# Side-chain changes in a nanobody against a GNAT family acetyltransferase

The target is a GNAT family acetyltransferase from Bacillota.

Target sequence: MEDIMIRRFKVEDAKEGSALIKRTLYEVNSKDYEDRFLEDSSIQLSENDLIERAEKNNYYICEENEKIVGIGGIGSYCGKEDEAYIMSVFVLPEYIGKGIGRNIVETLEKDEYALRGNRIEVASSITAVGFYKEMGYRFKNNDSRLNEVEQNYRMEKFLK

Starting nanobody sequence: QVQLQESGGGLVQPGGSLRLSCAASGSISSIFAMGWYRQVPGKERELVATINNPDTTEFADSARGRFTISRGNAKNTVYLQMNNLKPEDTAVYYCWSDGFLGIFPGTWGQGTQVTVSS

All structures and binding effects described here are computed predictions, and none is an experimental measurement.

Variant 1. E58Y+G99L+F104Y alters the binder's CDR2 and CDR3 loops. Glu58 grazes target Asn147 and Val149, Gly99 has no lasting contact, and Phe104 rests against target Leu45 and Arg53. Introduce these changes and what you get is no real shift in predicted binding, so the starting design remains the parent sequence. Tyr104 additionally reaches target Asp49 and Leu50, while Tyr58 and Leu99 hardly engage. The backbone of binder Gly102 loses its hydrogen bond to target Tyr85, so gains and losses may cancel.

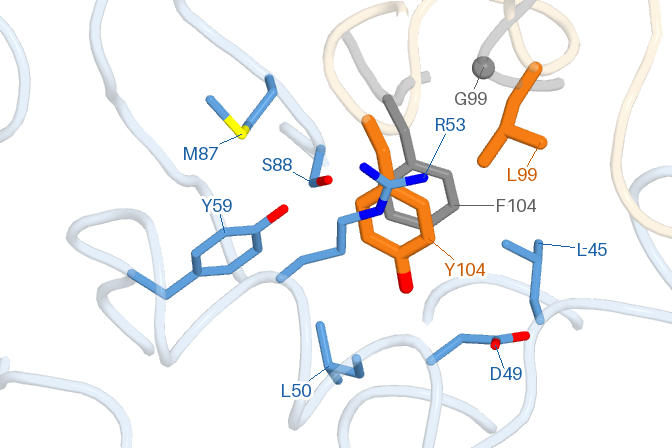
F104Y and G99L near target Leu45, Asp49, Leu50 and Arg53, with old side chains in gray, new ones in orange and target residues in blue. Each close-up shows one of several predicted models, with close polar atoms joined by dashes; the text follows the consensus of the predictions, so the two can differ.

Variant 2. T56Y+L101W+F104Y replaces Thr56, which lies against target Glu148, and Leu101, which brushes target Phe37, Leu38 and Glu150 through Asn152, along with Phe104. Modelled with the target, this variant is seemingly a much weaker binder, and it is dropped. No reliable binding arrangement emerges, so there are no contacts to explain the loss.

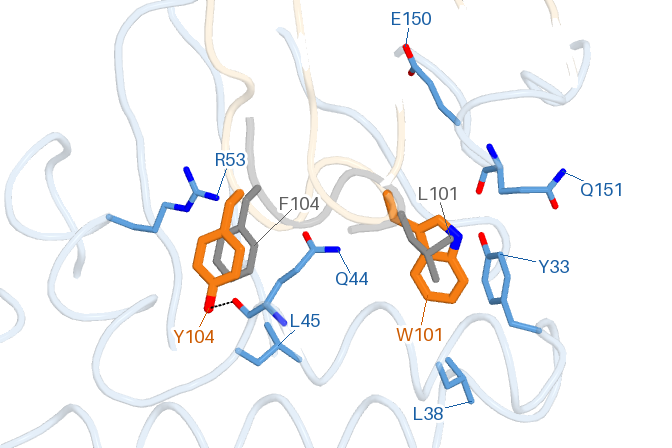
L101W and F104Y with target Tyr33, Leu38, Leu45 and Arg53.

Variant 3. P54K replaces a CDR2 proline that leans on target Arg36. Here's my read on P54K: probably a large gain in predicted affinity, and it becomes the parent sequence. Lys54 lies against target Phe37 and forms a salt bridge with target Asp40. Lysine plausibly suits this helix because its hydrocarbon stem can cover the ring while its charged tip reaches the acid. Elsewhere, binder Asp98 gains a salt bridge to target Arg154.

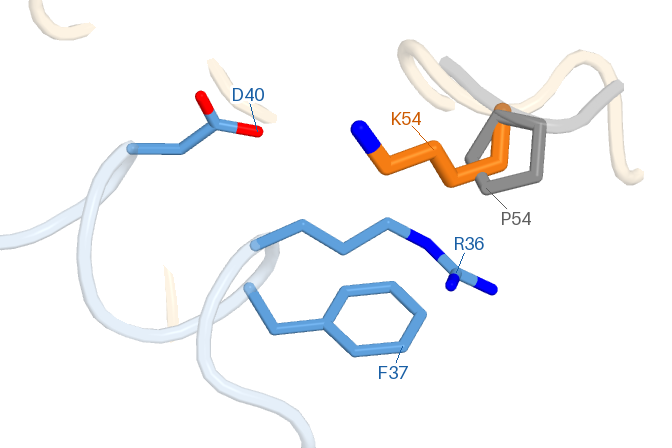
P54K with target Arg36, Phe37 and Asp40.

Variant 4. D98T removes the CDR3 aspartate that pairs with target Arg154 but also sits near the like charge of target Glu150. If D98T is tested, it is expected to come out level with the parent sequence, which is retained. Thr98 settles against Glu150. Removing an attraction and a repulsion together probably leaves little net effect.

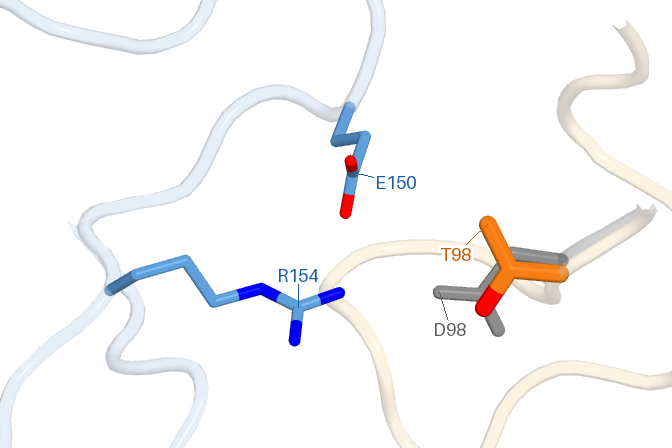
D98T with target Glu150 and Arg154.

Variant 5. W96K+I103M+F104M is confined to CDR3. Trp96 covers target Glu150, Ile103 nestles among target Leu25, Leu45 and Phe90 while its backbone hydrogen-bonds to target Ser88, and Phe104 meets target Leu45, Asp49, Leu50 and Arg53. Relative to the parent sequence, this variant is predicted to bind worse and is set aside. Lys96 lands near the positive target Arg154, Met103 lacks the Ser88 bonds, and Met104 keeps only Arg53. Repulsion and poorer packing could both contribute.

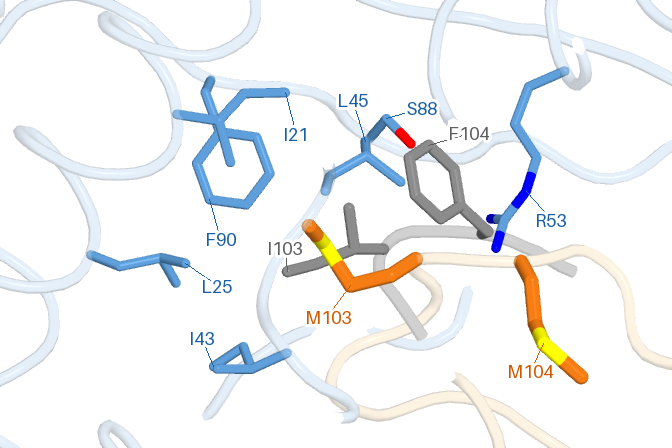
I103M and F104M with target Leu25, Leu45, Arg53, Ser88 and Phe90.

Variant 6. S29T+F32H+I103T+F104Y revisits Ile103 and Phe104 and extends to CDR1, where Ser29 has no stable contact and Phe32 touches target Phe37 and Glu150. Introduce this set and you get a decline in predicted binding, so the parent sequence stays. His32 hydrogen-bonds to the backbone of target Val149. Thr103 keeps the bonds to target Ser88 but loses target Leu25, and Tyr104 retains only target Arg53. Reduced hydrophobic packing is a plausible cause, though no single change can be blamed.

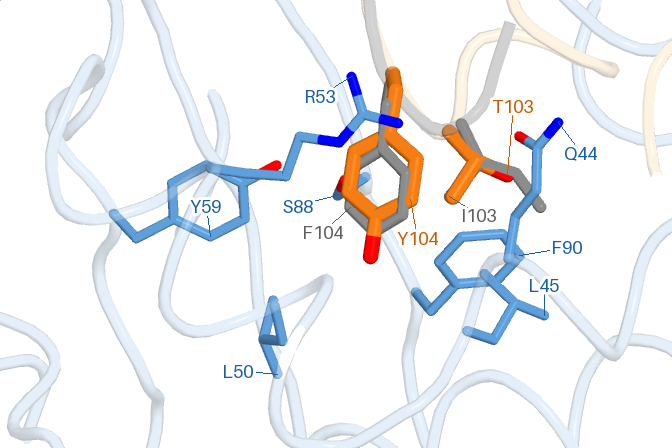
I103T and F104Y with target Leu45, Arg53, Ser88 and Phe90.

Variant 7. I103V trims one carbon from the side chain that meets target Leu25, Leu45 and Phe90. The I103V variant, modelled in complex with the target, is seemingly a weaker binder and is not kept. Val103 retains Phe90 and a hydrogen bond to target Ser88, but loses the leucines and the backbone-to-backbone pairing. Valine is probably too small to fill this hydrophobic site.

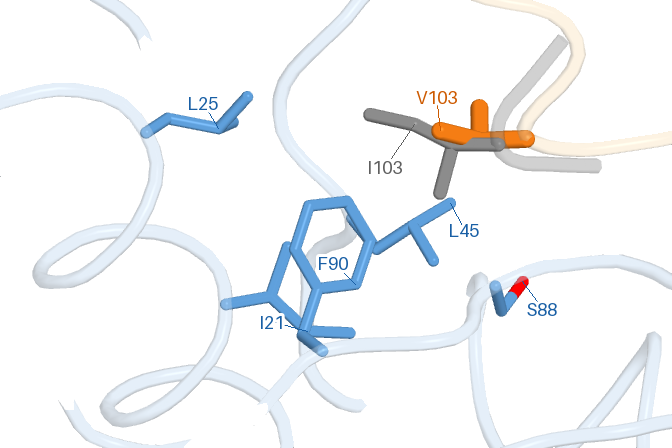
I103V with target Leu25, Leu45, Ser88 and Phe90.

Variant 8. S30T+D98T+P105Q+G106P combines the Asp98 replacement with new changes. Ser30 touches target Gln44, Pro105 lies on target Tyr85 and Met87 with a backbone hydrogen bond to target Arg53, and Gly106 has no consistent partner. My read is a probable gain in predicted affinity, and all four changes enter the parent sequence. Thr30 meets target Asp49, Gln105 keeps the proline's packing and hydrogen-bonds to target Asn57, and Pro106 adds packing on Tyr85. D98T alone makes little difference, which suggests that the other changes matter, but their shares are unresolved.

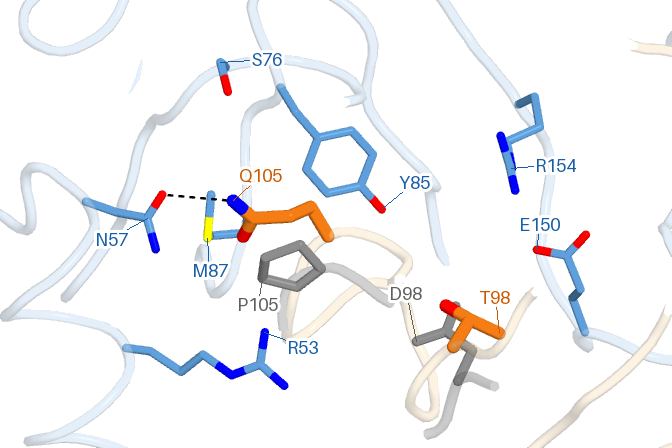
P105Q and D98T with target Asn57, Tyr85, Met87, Glu150 and Arg154.

Variant 9. N52F replaces a CDR2 asparagine that sits against target Val149 and hydrogen-bonds to its backbone. If tested, N52F is expected to fall far behind the parent sequence, so Asn52 stays. Phe52 still touches Val149, but its ring cannot supply that bond, and neighbouring binder Asn53 loses its hold on target Asp40. The small amide probably both satisfies the target backbone and positions the binder loop.

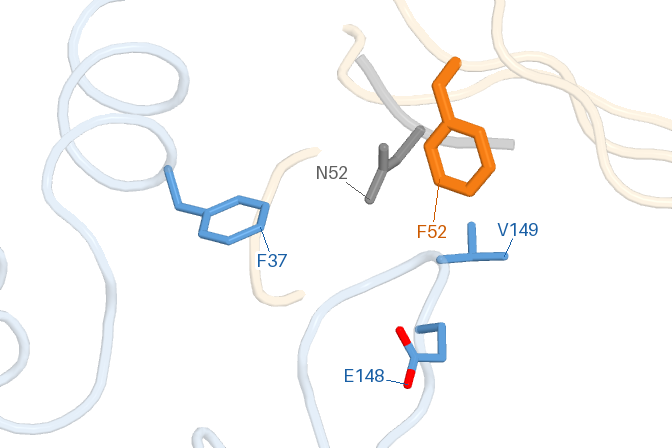
N52F with target Phe37, Glu148 and Val149.

Variant 10. In T50W+G102W+Q105N, the outgoing Thr50 grazes target Val149, Gly102 lightly contacts a patch including target Tyr85, Met87, Ser88 and Ala123, and Gln105 bonds to target Asn57. Relative to the parent sequence, the variant is predicted to bind far worse and is discarded. Trp50 covers target Val149 and Glu150, while binder Trp96 loses Glu150. Trp102 gains no firm packing, and Asn105 bonds to the backbone of target Ser76. The added rings may crowd the interface.

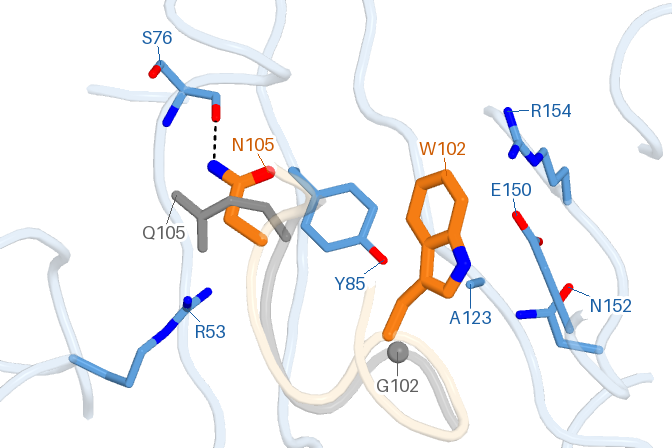
G102W and Q105N with target Ser76, Tyr85, Ala123 and Asn152.

Variant 11. D55G+T56I+E58I reworks CDR2, where Asp55 has no regular contact, Thr56 touches target Glu148 and Val149, and Glu58 skims target Asn147 and Val149. Introduce these changes and what you get is an improvement in predicted binding, making this the parent sequence. Ile56 spans target Phe37 and Glu148, and Ile58 sits against Asn147 and Val149. Added nonpolar packing may help, as may removing acids from a loop facing an acidic surface, but the variant does not separate these effects.

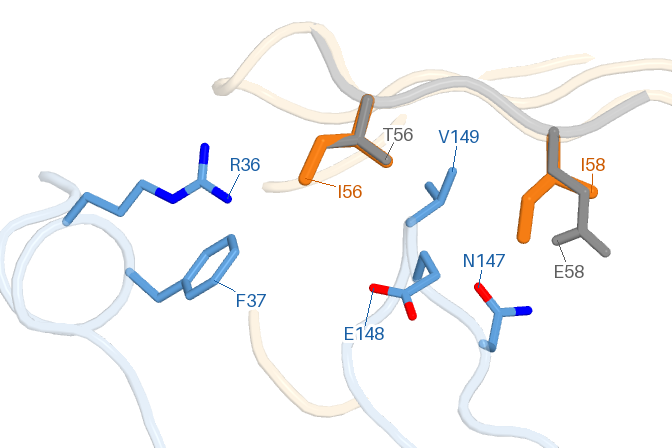
T56I and E58I with target Phe37, Asn147, Glu148 and Val149.

Variant 12. N53M+L101Q+P106E replaces Asn53, which hydrogen-bonds to target Asp40, Leu101, which contacts target Tyr33, Ser125 and Gln151, and Pro106, which lies on target Tyr85. Modelled in the complex, this variant is seemingly a weaker binder and is left behind. Gln101 makes hydrogen bonds to target Tyr33, Glu150 and Asn152, and Glu106 forms a salt bridge with target Arg154, but Met53 loses the Asp40 bond. The new polar contacts may not repay the lost interactions and the cost of shedding water.

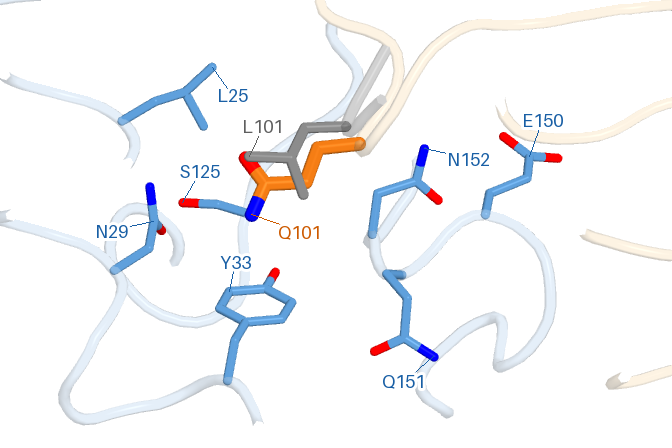
L101Q with target Tyr33, Ser125, Glu150 and Asn152.

Variant 13. F32N+N52M+F104A changes all three binding loops. Phe32 rests on target Phe37 and Asp40, Asn52 bonds to the backbone of target Glu148 and Val149, and Phe104 meets target Leu45, Asp49 and Arg53. My read here is probably a large loss in predicted affinity, and the parent sequence stands. The modelling finds no dependable placement for the binder. Removing aromatic packing and the asparagine's bonds together may leave too little to hold it.

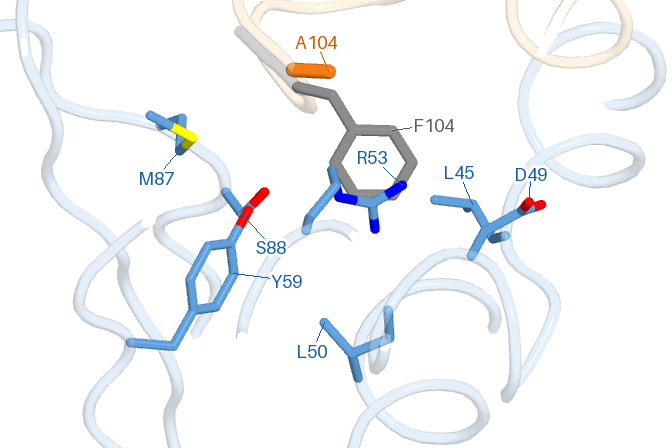
F104A with target Leu45, Asp49, Leu50 and Arg53.

Variant 14. A33M+L101K+I103Q affects Ala33, which grazes target Val149, Leu101 beside target Tyr33, and Ile103 against target Leu45, Ser88 and Phe90. If this variant is tested, it is predicted to finish far behind the parent sequence, so it goes no further. Its bound position is too uncertain to read contacts from. Charged or polar groups may be costly where these hydrophobic CDR3 residues normally sit.

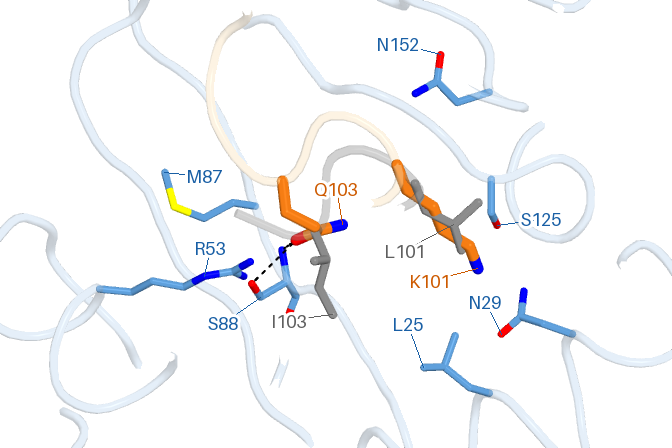
L101K and I103Q with target Leu25, Asn29, Ser88 and Ser125.

Variant 15. I103L keeps the size but moves the branch of the side chain touching target Leu45, Ser88 and Phe90. Relative to the parent sequence, I103L is predicted to bind about the same, and isoleucine stays. Leu103 keeps Phe90 and a hydrogen bond to Ser88 but, like valine, loses Leu45 and the backbone pairing. Those losses alone therefore do not explain valine's result, and hydrophobic volume may matter more.

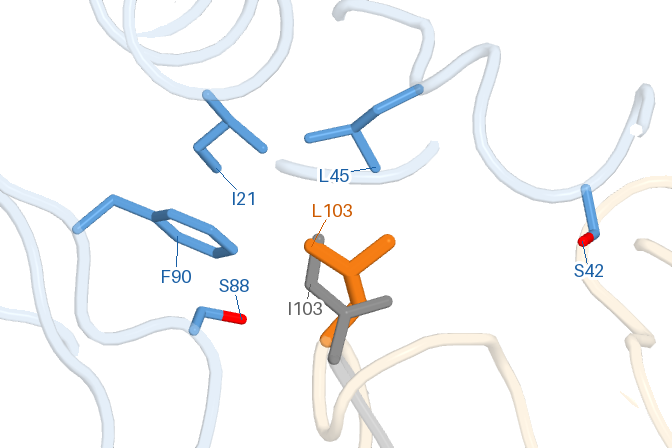
I103L with target Leu45, Ser88 and Phe90.

Variant 16. F32D+T98D+G102R replaces Phe32 on target Phe37 and Asp40, Thr98 at the edge of target Glu150, and Gly102, whose backbone bonds to target Tyr85. Introduce these charges and you get a steep decline in predicted binding, so none is kept. Arg102 forms a salt bridge with Glu150 but approaches target Arg154, Asp98 sits near Glu150, and Asp32 loses the ring's packing. With opposite target charges so close together, attracting one probably risks repelling the other.

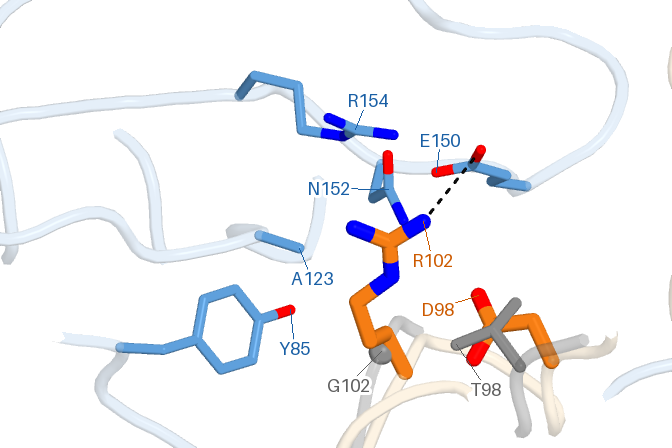
G102R and T98D with target Tyr85, Ala123, Glu150 and Arg154.

Variant 17. I31P+F32G+T57R+I103F alters Ile31 and Thr57, which only brush target Ser42 and Val149 respectively, plus Phe32 on target Phe37 and Ile103 in its hydrophobic site. The modelled variant is seemingly a much weaker binder and is rejected. Pro31, Gly32 and Arg57 scarcely reach the target, while Phe103 keeps target Phe90 but loses target Leu45. Loss of the ring at binder position 32, a reshaped CDR1 or excess bulk at 103 could each contribute.

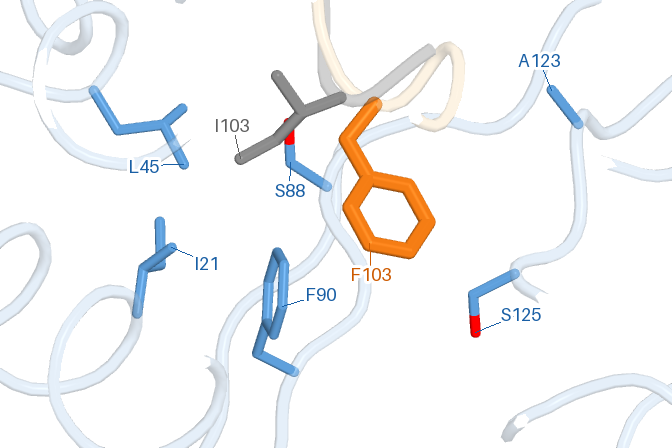
I103F with target Ile21, Leu45, Ser88 and Phe90.

Variant 18. In S27N+N53G+W96S+F104Y, the outgoing Ser27 and Asn53 hydrogen-bond to target Glu52 and Asp40 respectively, Trp96 covers target Glu150, and Phe104 contacts target Leu45, Asp49 and Arg53. I read this as probably a large loss in computed affinity, leaving the parent sequence unchanged. Asn27 bonds to Asp49, Gly53 and Ser96 disengage, and Tyr104 holds only Arg53. Binder Lys54 also loses its salt bridge to Asp40, so several patches probably weaken together.

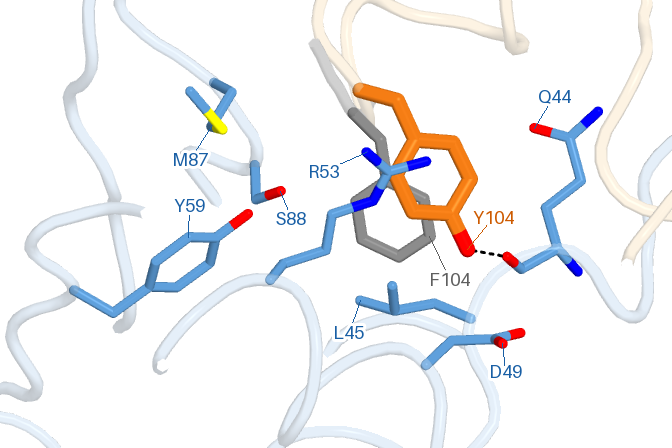
F104Y with target Leu45, Asp49 and Arg53.

The best design overall is variant 11, which carries S30T+P54K+D55G+T56I+E58I+D98T+P105Q+G106P. It is predicted to bind far better than the starting nanobody, and its interface is modelled with confidence.

Final sequence: QVQLQESGGGLVQPGGSLRLSCAASGSISTIFAMGWYRQVPGKERELVATINNKGITIFADSARGRFTISRGNAKNTVYLQMNNLKPEDTAVYYCWSTGFLGIFQPTWGQGTQVTVSS

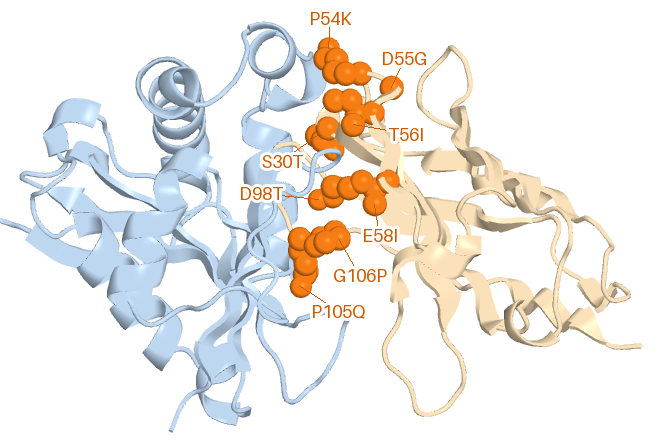
The whole final complex, with the target in pale blue, the binder in pale orange and side chains that differ from the start as orange spheres.

The predictions favor a CDR2 that combines well-placed polar groups with nonpolar packing. The clearest evidence, from single changes, supports Lys54 beside target Phe37 and Asp40, and Asn52 against the target backbone at Glu148 and Val149. Combined changes also support Asn53 facing target Asp40, and isoleucines at binder positions 56 and 58 alongside Gly55.

In CDR3, they favor isoleucine or leucine at position 103, next to target Ser88 and Phe90. Evidence for the surrounding binder residues comes only from grouped changes: Trp96 on target Glu150, Leu101 by target Tyr33, a small Gly102, Phe104 across target Leu45 and Arg53, and Gln105 with Pro106 on target Tyr85. The same caution applies to the aromatic Phe32 in CDR1, which lies on target Phe37. Binder Phe100 also packs against target Leu25, Tyr33, Phe37 and Ile43, but no variant tests it.

The predictions argue against shrinking binder position 103 or putting phenylalanine at 52 and, less directly, against enlarging 102, stripping the aromatic contacts, or adding charges near target Glu150 and Arg154. Extra hydrogen bonds and salt bridges do not by themselves ensure better predicted binding, so weigh each against what the old side chain provides.